# Fitting an antibody Fv to a MerR-type helix-turn-helix domain

An arginine near the start of a target helix was the most distinctive residue of this site, met by side chains from both VH and VL. The target was an HTH merR-type domain-containing protein from Bacillota, and the binder was an antibody Fv.

Target sequence: MESSSKDPVFSISVAARLVGTSIRVLRYYEEMGLITPYRTDGNTRLYSDHNIKKLKLVFLLQKEKEVNLSGIKIILGIIADQKMTDGKVKELLLKF

Starting design: VH: QVQLQHSGGGLEQPGGSLRISCAASGFSLSFHEMSWVRQAPGKGLQWVSTIRPGSDSTHYADSVRGRFTVSRDTSKNMVYLQMNSLRVEDTALYYCVKDYGTDAFWGQGTLVTVSS VL: DIQMTQSPATLSVSPGETVTLSCRASQSVLIDLAWYRHKAGQAPMILVSGAAILQSGAPARFSGSGYGTEFTLTITSLQSEDFAVYYCLQTYEYPDTFGQGTKVEVK

In silico complex, binder last:
Amino acid sequence: MESSSKDPVFSISVAARLVGTSIRVLRYYEEMGLITPYRTDGNTRLYSDHNIKKLKLVFLLQKEKEVNLSGIKIILGIIADQKMTDGKVKELLLKF
Amino acid sequence: QVQLQHSGGGLEQPGGSLRISCAASGFSLSFHEMSWVRQAPGKGLQWVSTIRPGSDSTHYADSVRGRFTVSRDTSKNMVYLQMNSLRVEDTALYYCVKDYGTDAFWGQGTLVTVSS
Amino acid sequence: DIQMTQSPATLSVSPGETVTLSCRASQSVLIDLAWYRHKAGQAPMILVSGAAILQSGAPARFSGSGYGTEFTLTITSLQSEDFAVYYCLQTYEYPDTFGQGTKVEVK
Repeated sequence: MESSSKDPVFSISVAARLVGTSIRVLRYYEEMGLITPYRTDGNTRLYSDHNIKKLKLVFLLQKEKEVNLSGIKIILGIIADQKMTDGKVKELLLKF
Repeated sequence: QVQLQHSGGGLEQPGGSLRISCAASGFSLSFHEMSWVRQAPGKGLQWVSTIRPGSDSTHYADSVRGRFTVSRDTSKNMVYLQMNSLRVEDTALYYCVKDYGTDAFWGQGTLVTVSS
Repeated sequence: DIQMTQSPATLSVSPGETVTLSCRASQSVLIDLAWYRHKAGQAPMILVSGAAILQSGAPARFSGSGYGTEFTLTITSLQSEDFAVYYCLQTYEYPDTFGQGTKVEVK
């Protein structure tokens, strides 16, 4: 009965809507190695809440902060390695 | 503030070549999809080409593939469309557009006329 | 290639009316559908992206709906600046394609 933010439950259409972007953009991020959604046996992409939070950050970094892909990968790596909270990440992004 | 300034339009003969340009300000081309869209006289909008951020992969409408090349110079923040082997059917107002399927910003366009 | 078919081709209406424009895709584009308004002498203006996301700068009287192959744009209380040509655009699969347009004109 344990629900997890890592459960892959959202279709790509729902994920795009939640992020506020297009499916074309989400496919681009997957192609660039920034996200790896779960694939069903029928090869359908499914996204978790954790994926959505990551995608929102990637979208912000690329579009609003204009960080290149290598920089985004570094930022994502630091966030994961340091186990930074969403609040700490948001605080830091407001500075730049 | 975002601006897109067009240049390079004009008159050419069929079979000729022309390069049109779009100067971007207020944002960096490196982080945005840039597209060319055209409208021939009395016709609707037609997608021509797109250059993707990061990878710089390029995509073209069938009617221009092999003849047109989209490129960008990120140091000058310029987008280019090199148009070779021009045809009368290429006569149109050409727009460069930032992120045109989502949060689009359009330039005012430049006219390309191809006639013998 | 995905063909986009708009209907009606022309719509004659009075200011203040509510109108609905339709766009049909020849195959599914999921939600990667945008709506544009194009007034003569101006650059096109995006109104809706992702089928239903109202864009910054687009008036609140515009709303989009649809999924897959069937999409609509609704304009409530039509204003004078809304007499224009409207285009749907799919960006789900290259080549990107516009519909042929719906002209909304004053009756």

All structures and changes in binding described here were computed by a prediction model, and none was measured. Numbering runs sequentially along each chain and follows no antibody scheme.

In the starting model that arginine, target Arg24, formed salt bridges with VH Glu33 and VL Asp96. VL also covered neighbouring target Ile23, while VH reached target Tyr28, Lys63 and the loop from Glu66 to Asn68. Each mutant was built on the working design, the best so far, and compared with it.

## 1. Proline in place of VL Gly50

Proline at this CDR-L2 position made predicted binding far weaker. The glycine had only grazed target Arg17, and the mutant could not be placed reliably on the target. So slight a contact hardly explained the loss; proline may have restricted the backbone or crowded a tight space. Glycine stayed.

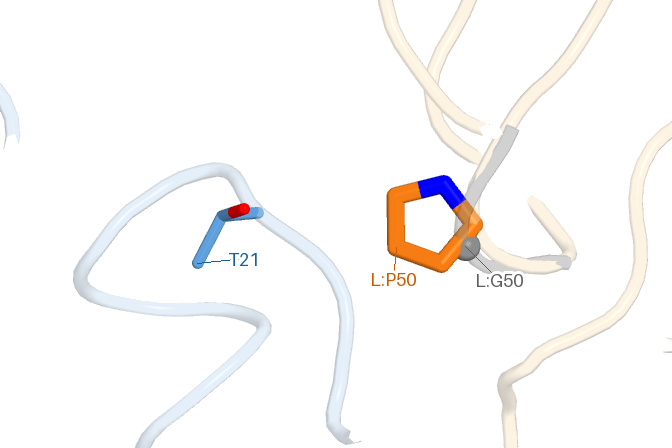
Proline (orange) in place of VL Gly50 (gray), laid onto the earlier design's pose, with target Thr21 in blue. The close-ups each come from a single predicted structure, whose polar contacts are dashed; some don't hold up in repeat predictions, and the text doesn't count them.

## 2. Arginine in place of VH Ser28

With arginine here in CDR-H1, predicted affinity was essentially unchanged. Serine had made a backbone hydrogen bond to target Glu66. Arginine preserved it and added a salt bridge, packing and a hydrogen bond to the backbone of that glutamate. The cost of ordering and desolvating a long, charged side chain may have offset those gains, and serine was retained.

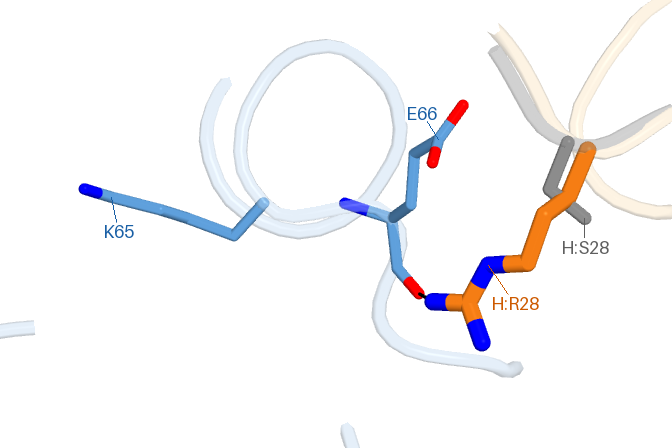
Arginine in place of VH Ser28, with target Lys65 and Glu66.

## 3. Asparagine in place of VL Asp96

The mutant with asparagine at this CDR-L3 position ranked far worse and was dropped. Aspartate had formed a salt bridge with target Arg24, whereas the mutant gave no trustworthy bound arrangement. Asparagine is nearly the same size but neutral, which suggested that the negative charge mattered here.

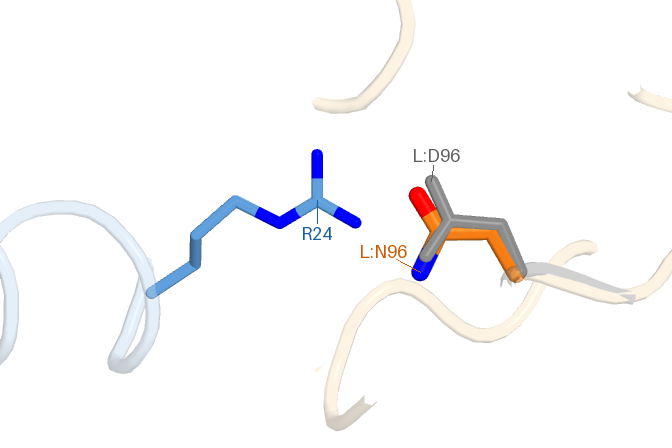
Asparagine in place of VL Asp96, laid onto the earlier design's pose, with target Arg24.

## 4. Histidine in place of VH Phe31

The modelled interaction got much weaker with histidine here in CDR-H1. Phenylalanine had lain against the target loop at Glu66, Val67 and Asn68; with histidine, the position of the Fv became uncertain. The smaller, more polar ring was probably a poor cover for that surface, even though some of its residues are polar. Phenylalanine remained.

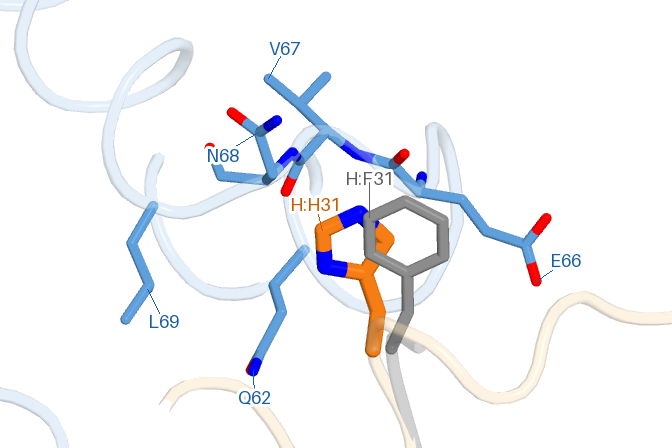
Histidine in place of VH Phe31, overlaid on the earlier pose, with target Gln62 and Glu66 through Leu69.

## 5. Asparagine in place of VL Asp32

Predicted affinity fell sharply with asparagine at this CDR-L1 position, and the substitution was discarded. Aspartate had rested against target Ser22 and Ile23 and hydrogen-bonded to the backbone of Ile23 and Arg24, just where a helix begins. Exposed backbone amides at a helix start suit a carboxylate, so a neutral side chain plausibly made a poorer cap. No dependable complex emerged for the mutant.

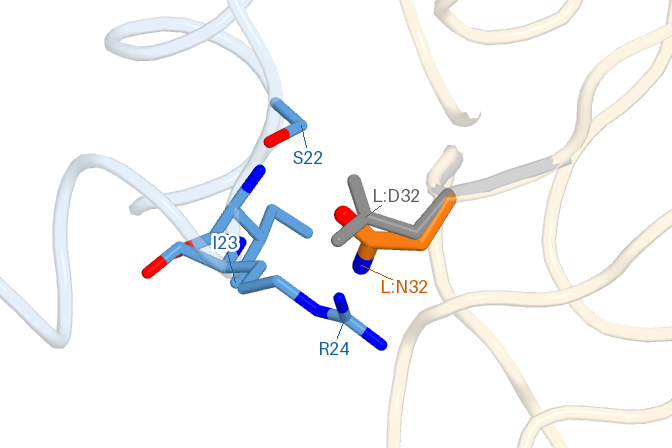
Asparagine in place of VL Asp32, overlaid on the earlier pose, with target Ser22, Ile23 and Arg24.

## 6. Phenylalanine in place of VL Tyr94

Phenylalanine here in CDR-L3 made predicted binding stronger, and this mutant became the working design. Both rings lay against target Arg24, so the contacts did not explain the gain. An aromatic face is a good partner for arginine, and removing the hydroxyl may have spared a desolvation cost while preserving that pairing.

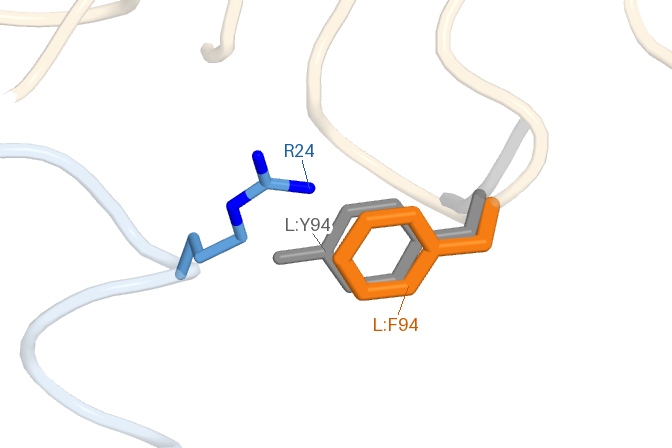
Phenylalanine in place of VL Tyr94, with target Arg24.

## 7. Leucine in place of VL Ile31

Leucine at this CDR-L1 position lowered predicted affinity, so isoleucine stayed. Isoleucine had touched target Ser13 and Ile23; leucine kept Ser13 but exchanged Ile23 for Arg17. Elsewhere, VL Tyr67 gained packing and a hydrogen bond with target Ser13, and VH Ser28 recovered a backbone hydrogen bond to target Glu66. These additions apparently did not repay the lost hydrophobic contact with Ile23.

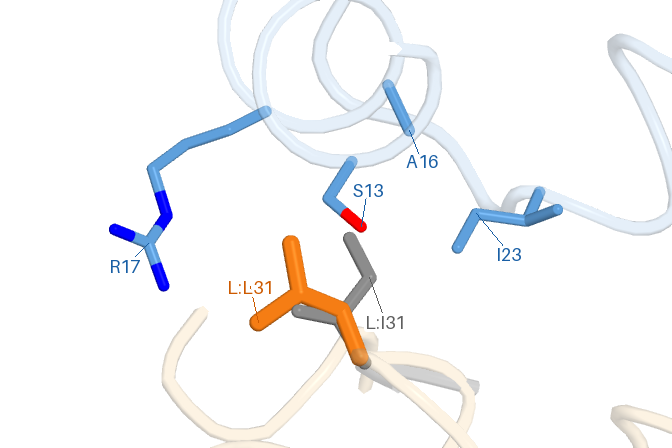
Leucine in place of VL Ile31, with target Ser13, Ala16, Arg17 and Ile23.

## 8. Isoleucine in place of VL Thr91

The mutant carrying isoleucine here in CDR-L3 ranked about level with the working design and was not adopted. Either residue leaned on target Arg24 and made a backbone hydrogen bond to it. Both are branched at the beta carbon, and a bond made through the main chain needs no side-chain hydroxyl, which probably explained the tolerance.

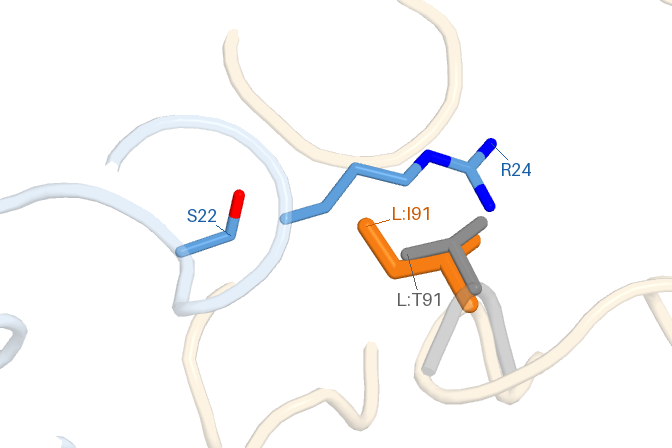
Isoleucine in place of VL Thr91, with target Ser22 and Arg24.

## 9. Phenylalanine in place of VL Leu30

Predicted binding was far weaker with phenylalanine at this CDR-L1 position. Leucine and phenylalanine both contacted target Ile23, leaving the loss without an evident cause. A larger, rigid ring may simply have fitted the branched isoleucine less well. The working design kept its leucine.

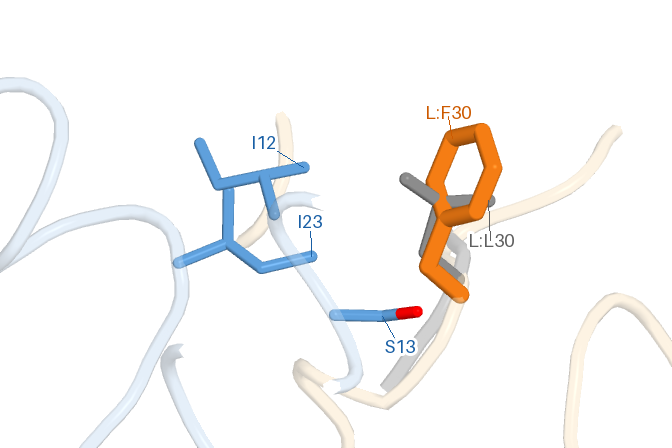
Phenylalanine in place of VL Leu30, with target Ile12, Ser13 and Ile23.

## 10. Proline in place of VL Asp32

Proline here in CDR-L1 greatly weakened the modelled interaction and was rejected. The Fv had no well-defined placement, and proline's side chain could not have reproduced the aspartate's hydrogen bonds to the backbone of target Ile23 and Arg24. It may also have distorted the loop, but together with the asparagine result, the loss pointed to a need for the carboxylate.

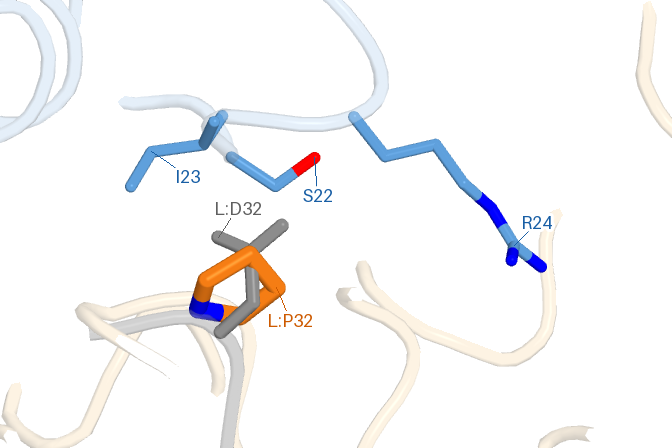
Proline in place of VL Asp32, laid onto the earlier pose, with target Ser22, Ile23 and Arg24.

## 11. Proline in place of VH Asp99

With proline at this CDR-H3 position, the mutant ranked far worse, and aspartate was kept. The aspartate had formed a salt bridge with target Lys63, while the mutant's complex was too uncertain to interpret. Proline both removed the charge and constrained the backbone, and this substitution could not separate the two effects.

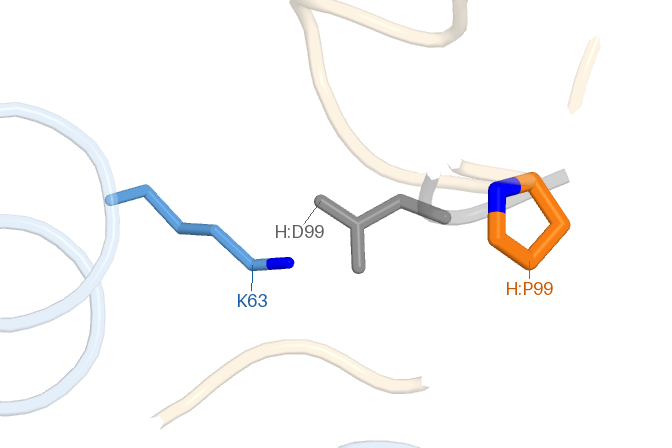
Proline in place of VH Asp99, laid onto the earlier pose, with target Lys63.

## 12. Glutamate in place of VL Asp96

Glutamate here in CDR-L3 gave much lower predicted affinity and was set aside. It retained the charge with which aspartate had paired with target Arg24, yet no reliable binding geometry emerged. Its extra methylene probably misplaced the carboxylate or crowded the site. Given the asparagine result, this position seemed to require both negative charge and a short reach.

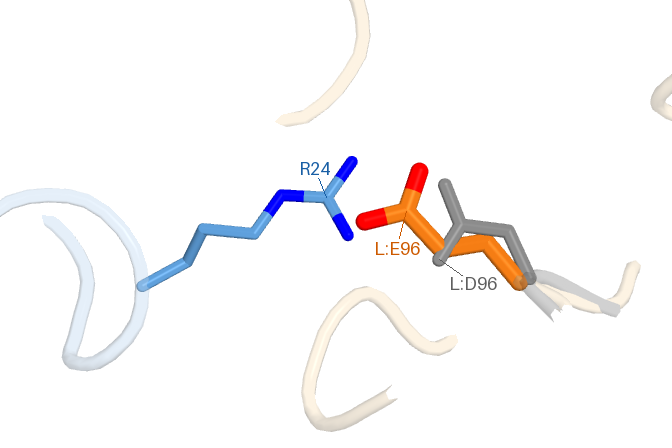
Glutamate in place of VL Asp96, overlaid on the earlier pose, with target Arg24.

## 13. Phenylalanine in place of VH Gly54

The modelled interaction got stronger with phenylalanine at this CDR-H2 position, and it joined VL Phe94 in the working design. Glycine had scarcely reached target Met32, whereas the ring settled against target Gln62, Asn68 and Leu69. VH His32 also gained packing against target Lys63, and VH Ser28 regained its backbone hydrogen bond to target Glu66. The ring likely filled a partly hydrophobic space that glycine had left empty.

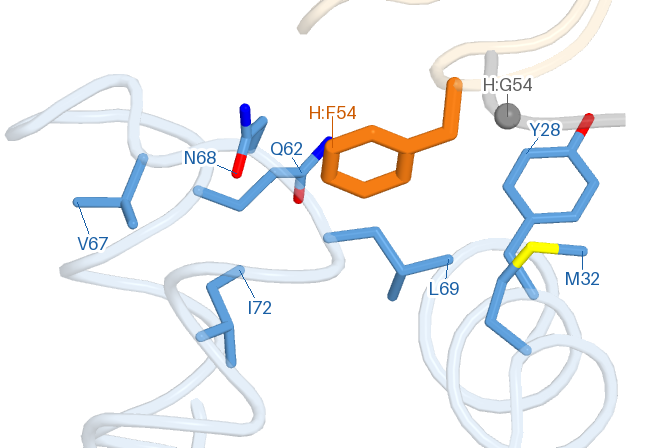
Phenylalanine in place of VH Gly54, with target residues including Met32, Gln62, Asn68 and Leu69.

## 14. Phenylalanine in place of VH Pro53

Phenylalanine at the adjacent CDR-H2 position raised predicted affinity and was carried forward. In the working design, proline had only rested against target Tyr28. Phenylalanine contacted target Tyr28, Tyr29 and Gln62 and made a backbone hydrogen bond to Tyr28.

Its neighbours adjusted too: VH Phe54 reached target Ile72, and VH Ser55 hydrogen-bonded to target Tyr28. VH Arg52 lost a salt bridge with target Glu31 and came close to the similarly charged target Arg24. The broader packing and added hydrogen bonds presumably outweighed that electrostatic cost.

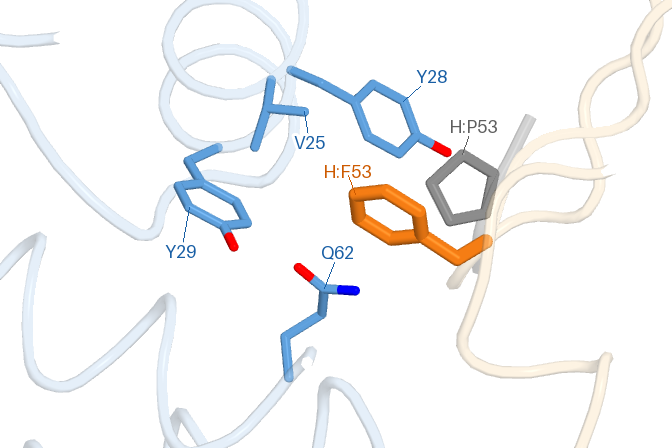
Phenylalanine in place of VH Pro53, with target Val25, Tyr28, Tyr29 and Gln62.

## 15. Lysine in place of VL Ile53

Lysine here in CDR-L2 left predicted binding about the same and was not kept. Isoleucine had lain against target Arg17 in the working design, while lysine merely brushed target Gly20. VL Ile31 picked up a contact with Arg17, which may have compensated.

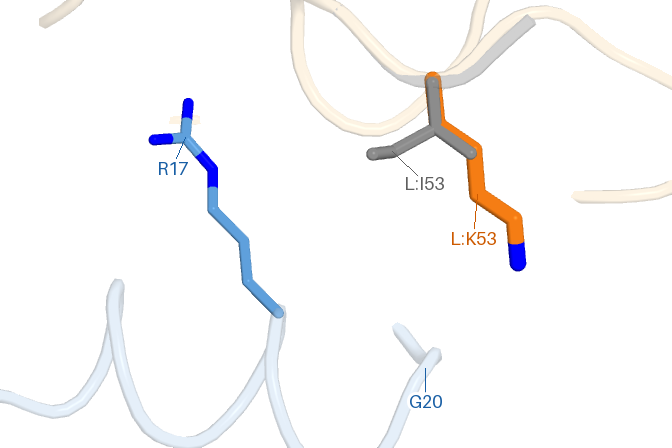
Lysine in place of VL Ile53, with target Arg17 and Gly20.

## The final design and what the target favored

The best design overall was mutant 14, with phenylalanine in place of VL Tyr94, VH Gly54 and VH Pro53. It ranked far better than the starting design, and its interface was predicted with confidence.

Final design: VH: QVQLQHSGGGLEQPGGSLRISCAASGFSLSFHEMSWVRQAPGKGLQWVSTIRFFSDSTHYADSVRGRFTVSRDTSKNMVYLQMNSLRVEDTALYYCVKDYGTDAFWGQGTLVTVSS VL: DIQMTQSPATLSVSPGETVTLSCRASQSVLIDLAWYRHKAGQAPMILVSGAAILQSGAPARFSGSGYGTEFTLTITSLQSEDFAVYYCLQTYEFPDTFGQGTKVEVK

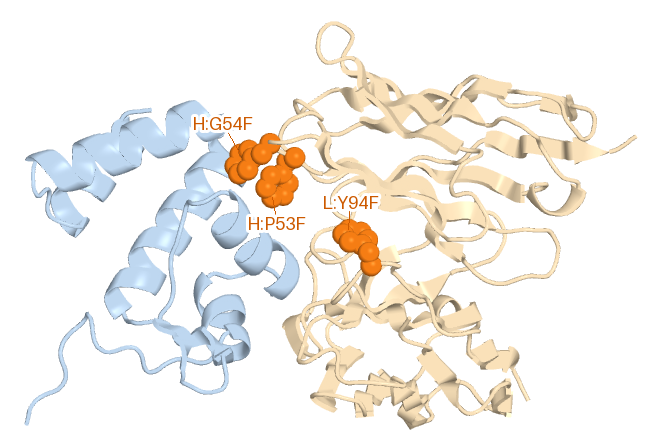
The whole final complex, with the target in pale blue, the binder in pale orange and the side chains that differ from the start as orange spheres.

Around target Arg24, the predictions favored precisely placed acids and an aromatic ring: VL Asp96 for the salt bridge, VL Asp32 for the backbone at the helix start, and phenylalanine over tyrosine at VL position 94. Beside target Ile23, they preferred the aliphatic shapes of VL Leu30 and Ile31. VH Glu33 and VL Tyr92 also contacted this helix, but neither was varied.

On the VH side, the predictions favored large hydrophobic rings. VH Phe53 and Phe54 together covered a patch that included target Tyr28, Tyr29, Met32, Leu34, Gln62, Leu69 and Ile72. VH Phe31 lay along the adjoining target loop, and VH Asp99, joined by the untested VH Asp103, supplied negative charge to target Lys63.

Substitutions at VH Ser28, VL Thr91 and VL Ile53 made little predicted difference. The changes to avoid, by these predictions, were neutralizing VL Asp32 or Asp96, lengthening VL Asp96, putting phenylalanine in place of VL Leu30 or leucine in place of VL Ile31, exchanging VH Phe31 for the more polar histidine, and introducing proline at VL Asp32, VL Gly50 or VH Asp99.